The target was a PRC-barrel domain-containing protein from Ilumatobacter, possibly a single domain of it.

Target sequence: MSEHLPHSTSYRGHDVVDPTHRLIGTISDVVFDDHGDPQWAVVDLGLLRSSHYLPVASGYMTESGEFVVPFDKKVVKSAPKVERNHVVDATVSRELERHYELT

Starting nanobody (VHH), numbered sequentially along the chain: QVQLVESGGGLVQPRGSLRLSCAASGFTYRIWMMSWYRQAPGKEREMVSTITSILPFTNYSDSVKGRFTISRDNAKNTVYLHMNSLKPEDTAVYYCNALYNNRQPWGQGTQVTVSS

Predicted starting complex, target first:
């Protein structure tokens, strides 16, 4: 049931793309929930030198190793930024849920 | 209890049109993306078209671009595939699929047959 095996659940280093396969960024870290399941991906946006959270539940990994999400880069850029040494507390989690549940 | 139900398939003449529907029910979380796939006899299932729920993107395989259009009706929780200029090569079972809670539930499929 759990796909949460250390070597089989690596997201780090995989490109994040929109549904037209345009590059958004690269996954640098994953935040897990209290049950040990991936909850948030930390995505580095390259030239912008910023990292942003996105919900792991919103995407899927292709056979070629791309993580496809149903957002364009602008949606990810406007999500709460990841600060070094920050965890996703309840306040940040609510903000992220609001951001990604538009309409 | 999560269900995707396809309808609208049938037999059609070449250059004809069909509209497929995929009705979603039993979903308690956001459906992030809905897609149409098809599988012809002896071939692998292939993506036909996809539509997202946030900042709607649509995407089409090269073989259907310009002929097929995906759309959605959020009030009915339904996605449509408008198929025009149909060719015998479009004959397949068409499946609806959703990206839902990091899973991809599938419908049962609807047969489209384009006479040769």

All structures and binding effects described here are computational predictions, not measurements.

## Round 1: N102H

The first mutation was N102H, in the binder's CDR3, and its predicted consequence was weaker binding. Neither the starting design nor the variant could be placed reliably on the target, so there were no contacts to explain the difference. The starting design remained the template, the best design so far and the one to be mutated next.

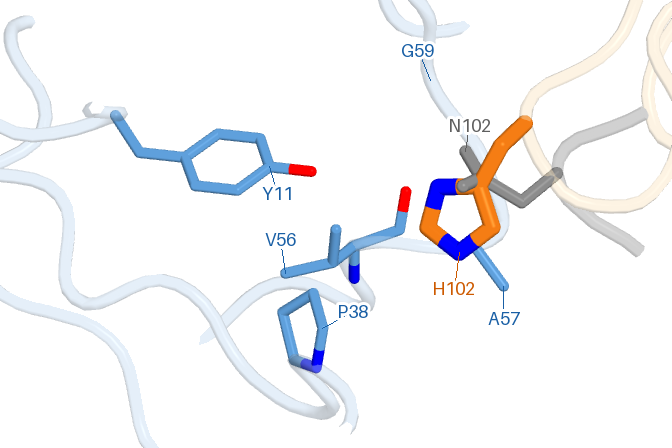
N102H near target Y11, V56, A57 and G59, with the old side chain in gray, the new one in orange and target residues in blue. Each close-up shows one of several predicted models, with close polar atoms joined by dashes; the discussion ignores those that don't recur across predictions.

## Round 2: Q104R

Relative to the template, Q104R in CDR3 improved predicted binding. The design now settled into a credible pose, with binder R104 lying against target Y60 on a strand. Arginine's long chain and flat guanidinium group suit an aromatic ring, which may have helped anchor the loop. This variant became the template.

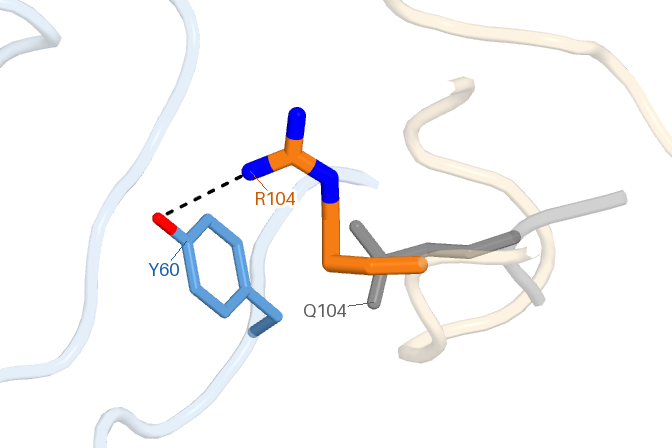
Q104R beside target Y60.

## Round 3: L99Q

L99Q, also in CDR3, probably made a worse binder. Binder L99 had rested on target S58, G59 and Y60, whereas the glutamine variant had no dependable pose. Glycine leaves the backbone accessible for close packing, and a polar amide was presumably a poor cover for that patch.

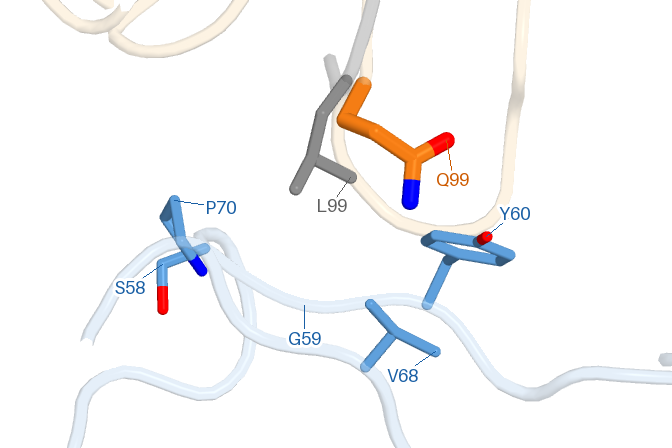
L99Q laid onto the earlier design's pose, with target S58, G59, Y60, V68 and P70.

## Round 4: I54M

Benchmarked against the template, the CDR2 variant I54M ranked lower for predicted binding. Binder I54 had leaned on target E101, and with methionine the placement became uncertain. The mutation kept the side chain nonpolar while making it longer and more flexible, and that contact alone did not explain the loss.

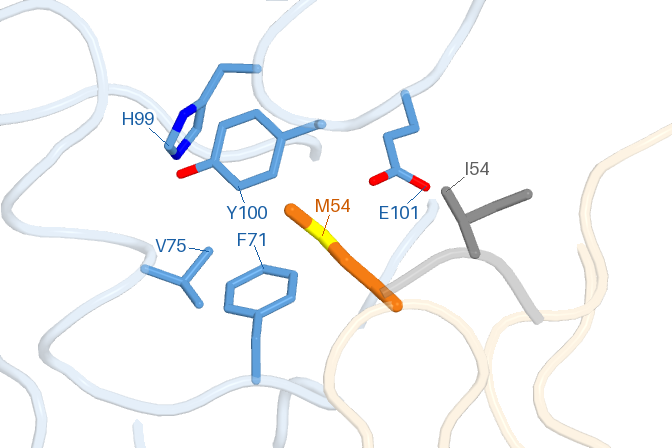
I54M among target F71, V75, H99, Y100 and E101.

## Round 5: N101L

With N101L in CDR3, affinity probably sank below the template's. Binder N101 had only grazed target A57, yet the leucine variant lost its defined pose. Asparagine often supports tight turns, so its value may have lain in shaping the loop.

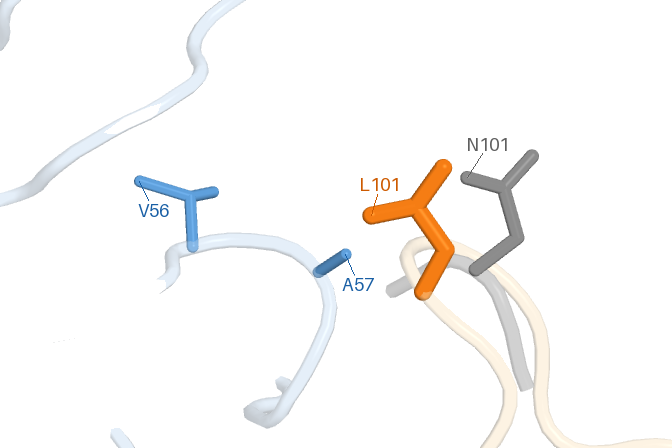
N101L laid onto the earlier design's pose, with target V56 and A57.

## Round 6: F57I

For F57I in CDR2, the computed consequence was much weaker binding. Binder F57 had packed against target P19, a common pairing of aromatic and proline rings, and no reliable pose survived the mutation. Isoleucine is also hydrophobic, but it is shorter and branches next to the backbone, so it may have lacked the reach.

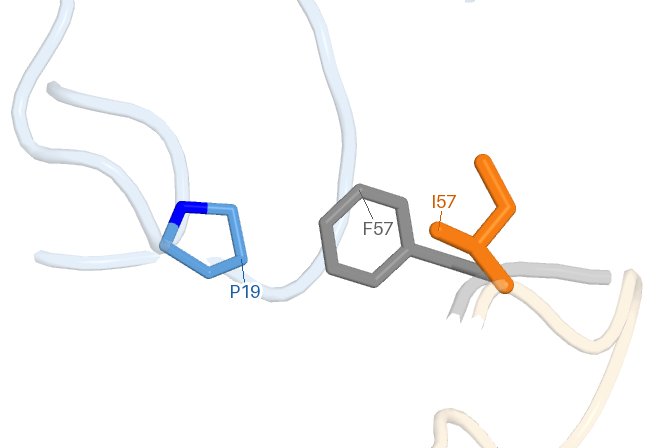
F57I laid onto the earlier design's pose, with target P19.

## Round 7: R103F

Predicted binding deteriorated sharply from the template with R103F in CDR3. Binder R103 had merely brushed E3 and H4 near the target's N-terminus, but the phenylalanine variant could not be placed with confidence. Such light contacts did not account for so large a drop, though losing a positive charge opposite an acidic target may have contributed.

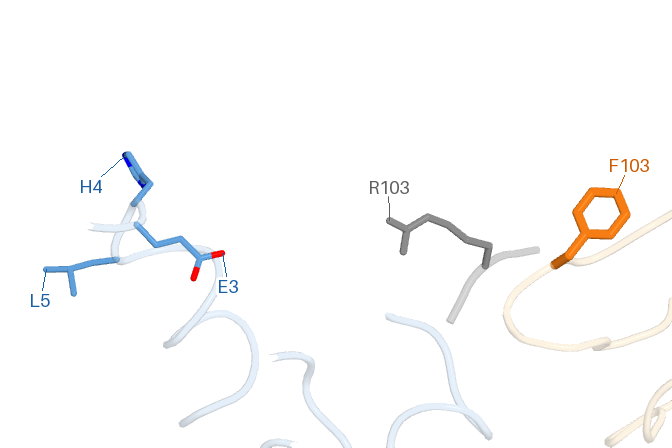
R103F near target E3, H4 and L5.

## Round 8: N102I

N102I was probably a far worse binder. In the template, binder N102 hydrogen-bonded to target Y11 and the backbone of G59, while its own backbone bonded to that of target A57. The isoleucine variant had no convincing pose. Its side chain cannot form hydrogen bonds, and since histidine had also fared worse, the site seemed to need the particular size and geometry of asparagine's amide.

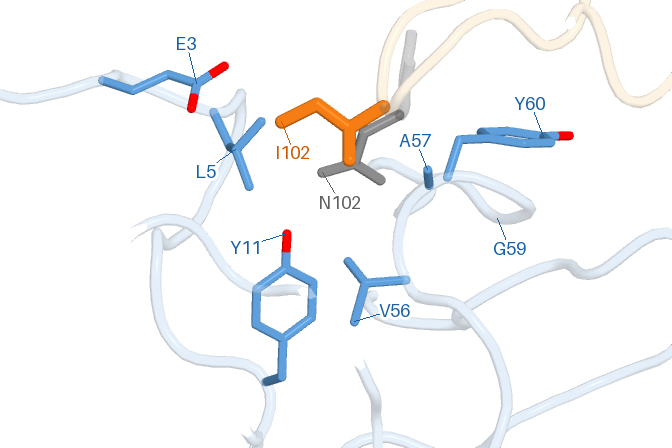
N102I laid onto the earlier design's pose, with target residues including Y11, V56, A57 and G59.

## Round 9: R30K

Set against the template, R30K in CDR1 ranked higher for predicted binding. Binder R30 had scarcely reached target E101 and T103, whereas lysine formed a salt bridge with E101 and a hydrogen bond to its backbone. The charge was unchanged, so the compact amine probably fitted this loop better. Binder I54 also gained packing on target Y100, and binder L55 on target V75. The template now carried Q104R+R30K.

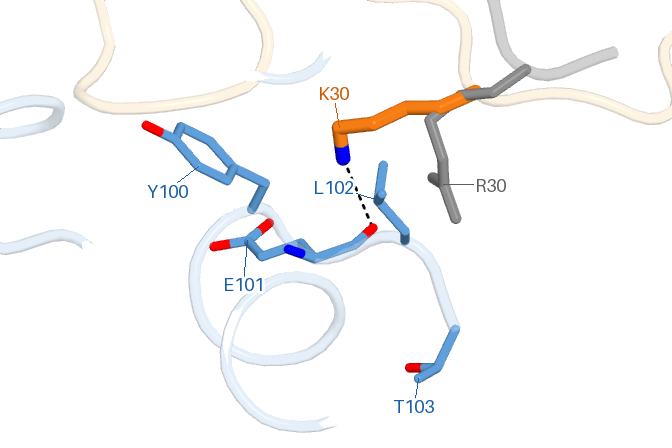
R30K beside target Y100, E101, L102 and T103.

## Round 10: L99Q

Tried on the new template, L99Q gave an expected affinity far below it. Binder L99 had by now added target P70 to its contacts with S58, G59 and Y60, and glutamine again left the pose unresolved. The same result in two backgrounds suggested that this patch needed nonpolar packing.

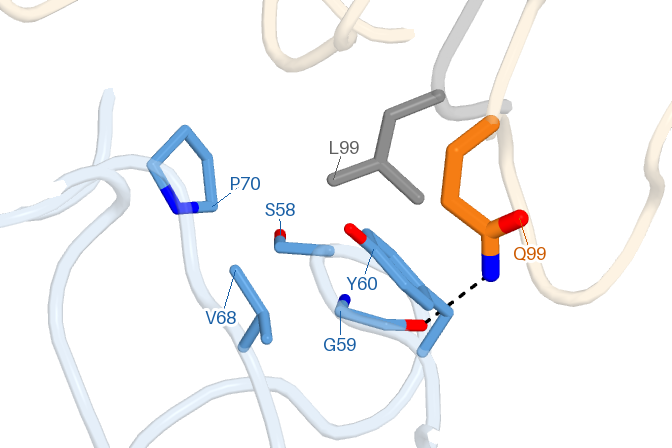
L99Q with target S58, G59, Y60, V68 and P70.

## Round 11: T52L

The modelled effect of T52L in CDR2 was a large loss of binding. Binder T52 had sat against target P70, and the leucine variant found no trustworthy placement. Although proline welcomes nonpolar neighbors, the larger side chain may have crowded the contact, or the loop may have depended on threonine's hydroxyl.

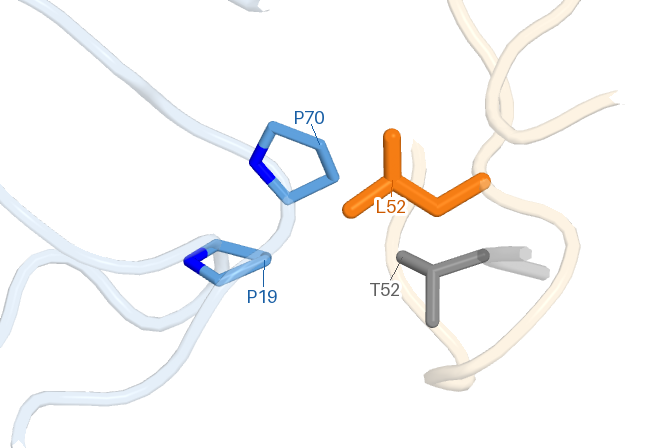
T52L near target P19 and P70.

## Round 12: L55I

Compared with the template, L55I in CDR2 lowered predicted binding severely. Binder L55 had packed on V75 in a target helix, and with isoleucine the pose was no longer secure. The two residues are isomers, so shape was the likely cause: moving the branch toward the backbone could have spoiled the fit or strained the loop.

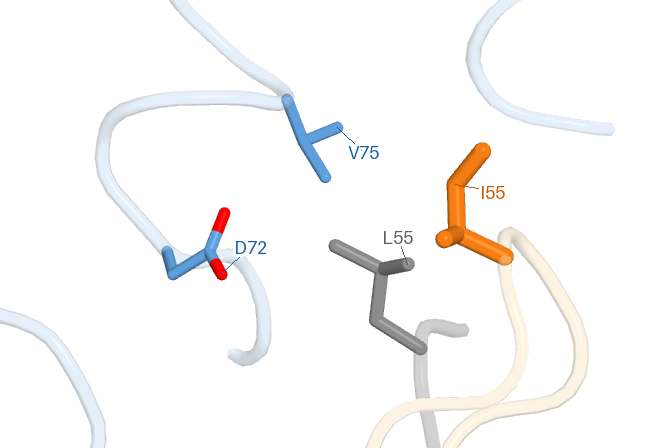
L55I near target D72 and V75.

## Round 13: F57G

F57G probably made a much poorer binder. Binder F57 had covered target P19 and T20, and the glycine variant had no well-defined pose. Removing the side chain gives up that packing and loosens the backbone. Together with the isoleucine result, this suggested that the position needed enough length to reach the target loop.

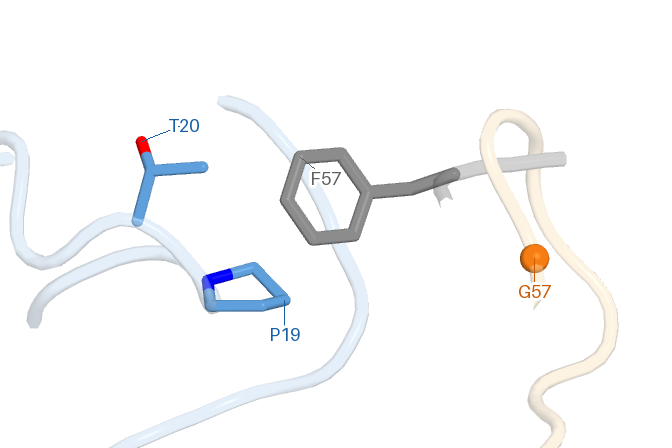
F57G beside target P19 and T20.

## Round 14: W32L

The CDR1 variant W32L ranked far below the template for computed binding. Binder W32 had spread across target P55, A57, S58, P70, F71, Y100 and L102, and with leucine the complex could not be modelled reliably. The broad indole bridged separate stretches of the target chain, which a smaller, branched side chain presumably could not do.

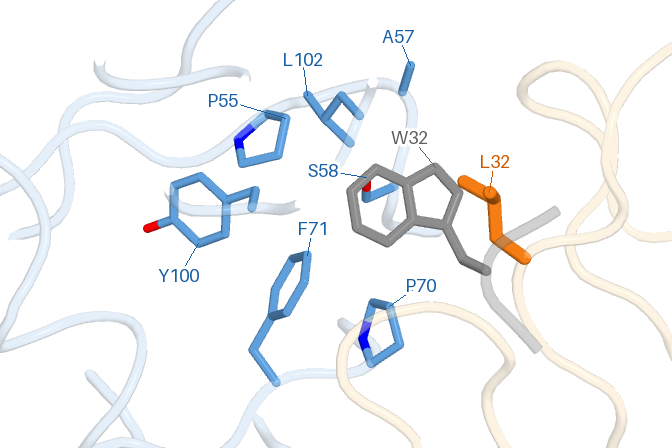
W32L among target P55, A57, S58, P70, F71, Y100 and L102.

## Round 15: R104L

The affinity of the R104L variant probably stayed about level with the template's. Binder R104 had both packed on target Y60 and hydrogen-bonded to it. Leucine kept only the packing, while binder M33 gained a contact with target P19. The hydrogen bond thus looked dispensable when other packing could compensate. With no clear gain, the template kept arginine.

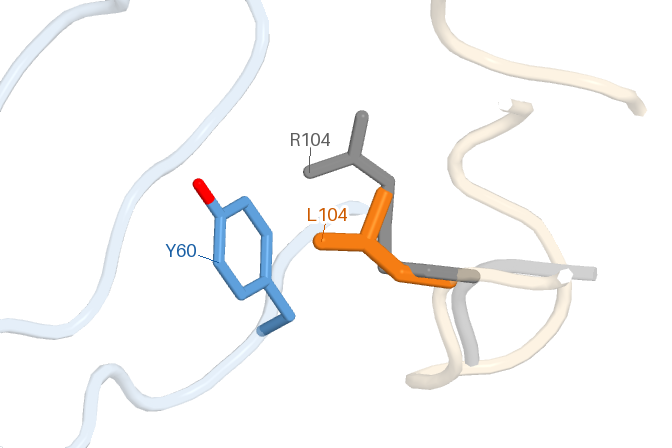
R104L beside target Y60.

## Round 16: I54M

I54M came up again, and this time its predicted consequence was stronger binding. Binder I54 had packed on target Y100, whereas methionine reached both Y100 and E101, and binder K30 gained a contact with target L102. This template differed from that of round 4 only by R30K, so lysine may have positioned the binder where a longer side chain could be useful. The template became Q104R+R30K+I54M.

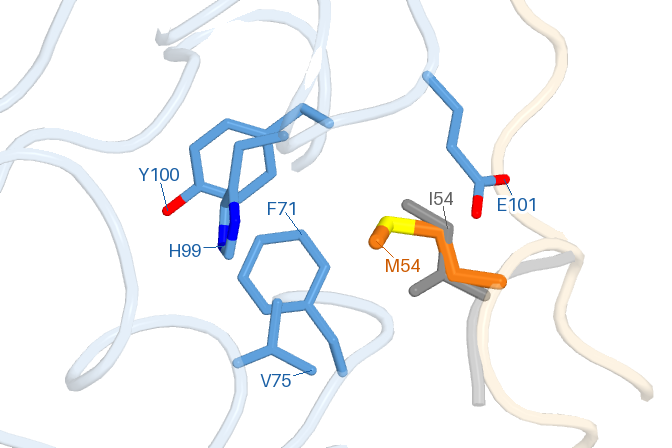
I54M with target F71, V75, H99, Y100 and E101.

## Round 17: R104M

Relative to that template, predicted binding declined with R104M. Methionine still lay against target Y60 but lost arginine's hydrogen bond. Farther away, binder K30 let go of target L102, and binder M54 of target E101. Since leucine had given up the same bond without a clear penalty, these distant losses may have mattered more, perhaps reflecting a small shift of the whole binder.

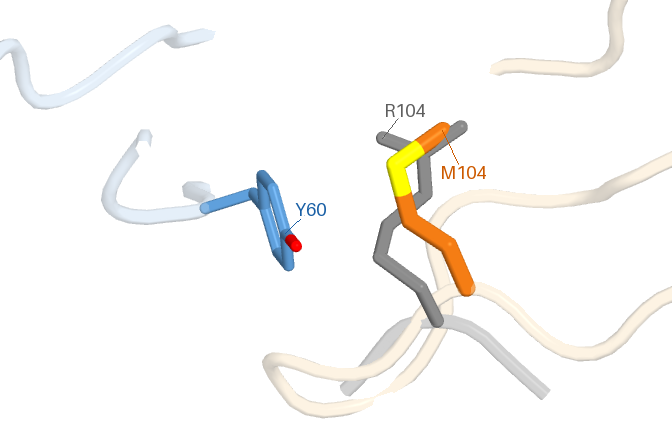
R104M beside target Y60.

## Round 18: F57M

F57M was probably a better binder. Binder F57 had lain along target D18, P19 and T20. Methionine kept P19 and traded the other two for target F71, while binder W32 gained packing on target A57. Unlike isoleucine or glycine, methionine is long and flexible, which apparently let it bridge the proline and the aromatic ring. The mutation was carried into the template.

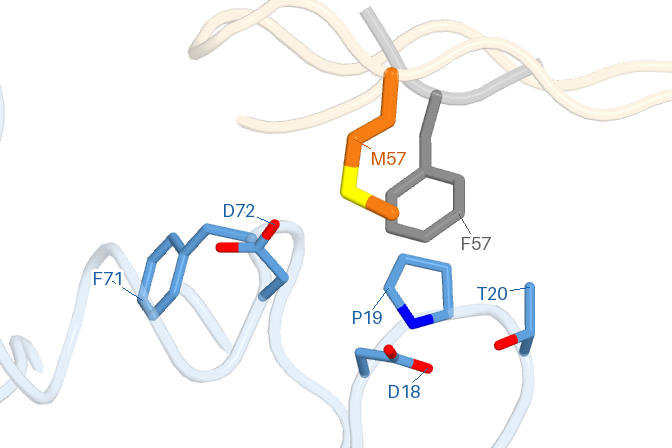
F57M among target D18, P19, T20, F71 and D72.

## Round 19: W32G

Measured in the predictions against the template, W32G ranked lower for binding. Binder W32 had contacted target P55, A57, S58, P70, F71 and L102, whereas glycine only skimmed P70. A pose survived, with binder Y29, M33 and M54 picking up target L102, P19 and F71, respectively. However, binder K30 lost its hydrogen bond to the backbone of target E101 and its packing on L102, and binder M57 lost target F71. The rearrangement seemed only a partial substitute for the indole. The contacts did not show why glycine cost less than leucine had, and the templates differed.

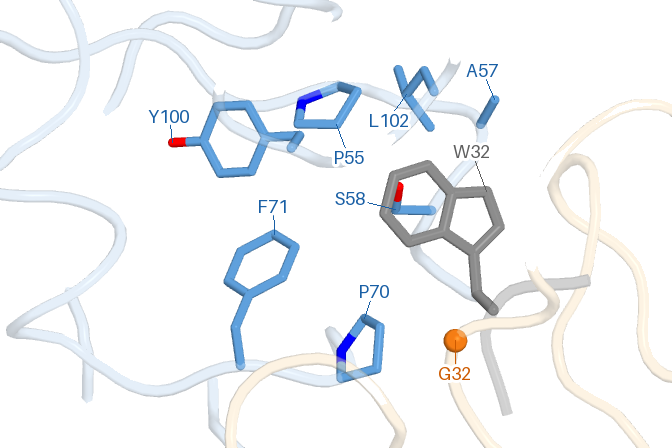
W32G among target P55, A57, S58, P70, F71, Y100 and L102.

## What the predictions favor

The best design overall was Q104R+R30K+I54M+F57M, which had a confidently modelled interface and was predicted to bind far better than the start.

Final sequence: QVQLVESGGGLVQPRGSLRLSCAASGFTYKIWMMSWYRQAPGKEREMVSTITSMLPMTNYSDSVKGRFTISRDNAKNTVYLHMNSLKPEDTAVYYCNALYNNRRPWGQGTQVTVSS

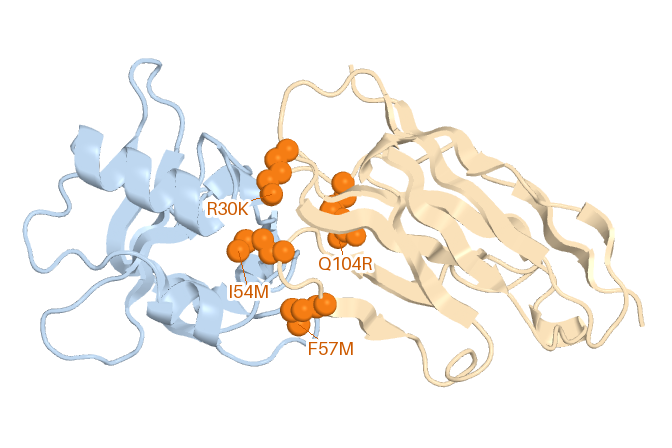
The whole final complex, with the target in pale blue, the binder in pale orange and the side chains that differ from the start as orange spheres.

The predictions favor a largely nonpolar interface built around binder W32, whose broad ring spans target P55, A57, S58, P70, F71 and L102. Beside it, they favor a small threonine at binder 52 against target P70, and leucines at binder 55 and 99, the first on target V75 and the second on S58, G59, Y60 and P70. Long, flexible methionines suit binder 57, between target P19 and F71, and binder 54, against target V75, Y100 and E101, though the latter helped only with K30 present.

The preferred polar anchors are binder K30, bonded to the backbone of target E101, and binder N102, bonded to target Y11 and the backbones of V56, A57 and G59. Binder 104 should pack on target Y60, where arginine and leucine did about equally well and methionine less so.

The predictions argue against shrinking binder W32, making L99 polar, enlarging T52, replacing N102, or putting isoleucine at 55 or 57 or glycine at 57. They also disfavor hydrophobic replacements for binder N101 and R103, even though both residues made only light contact with the target.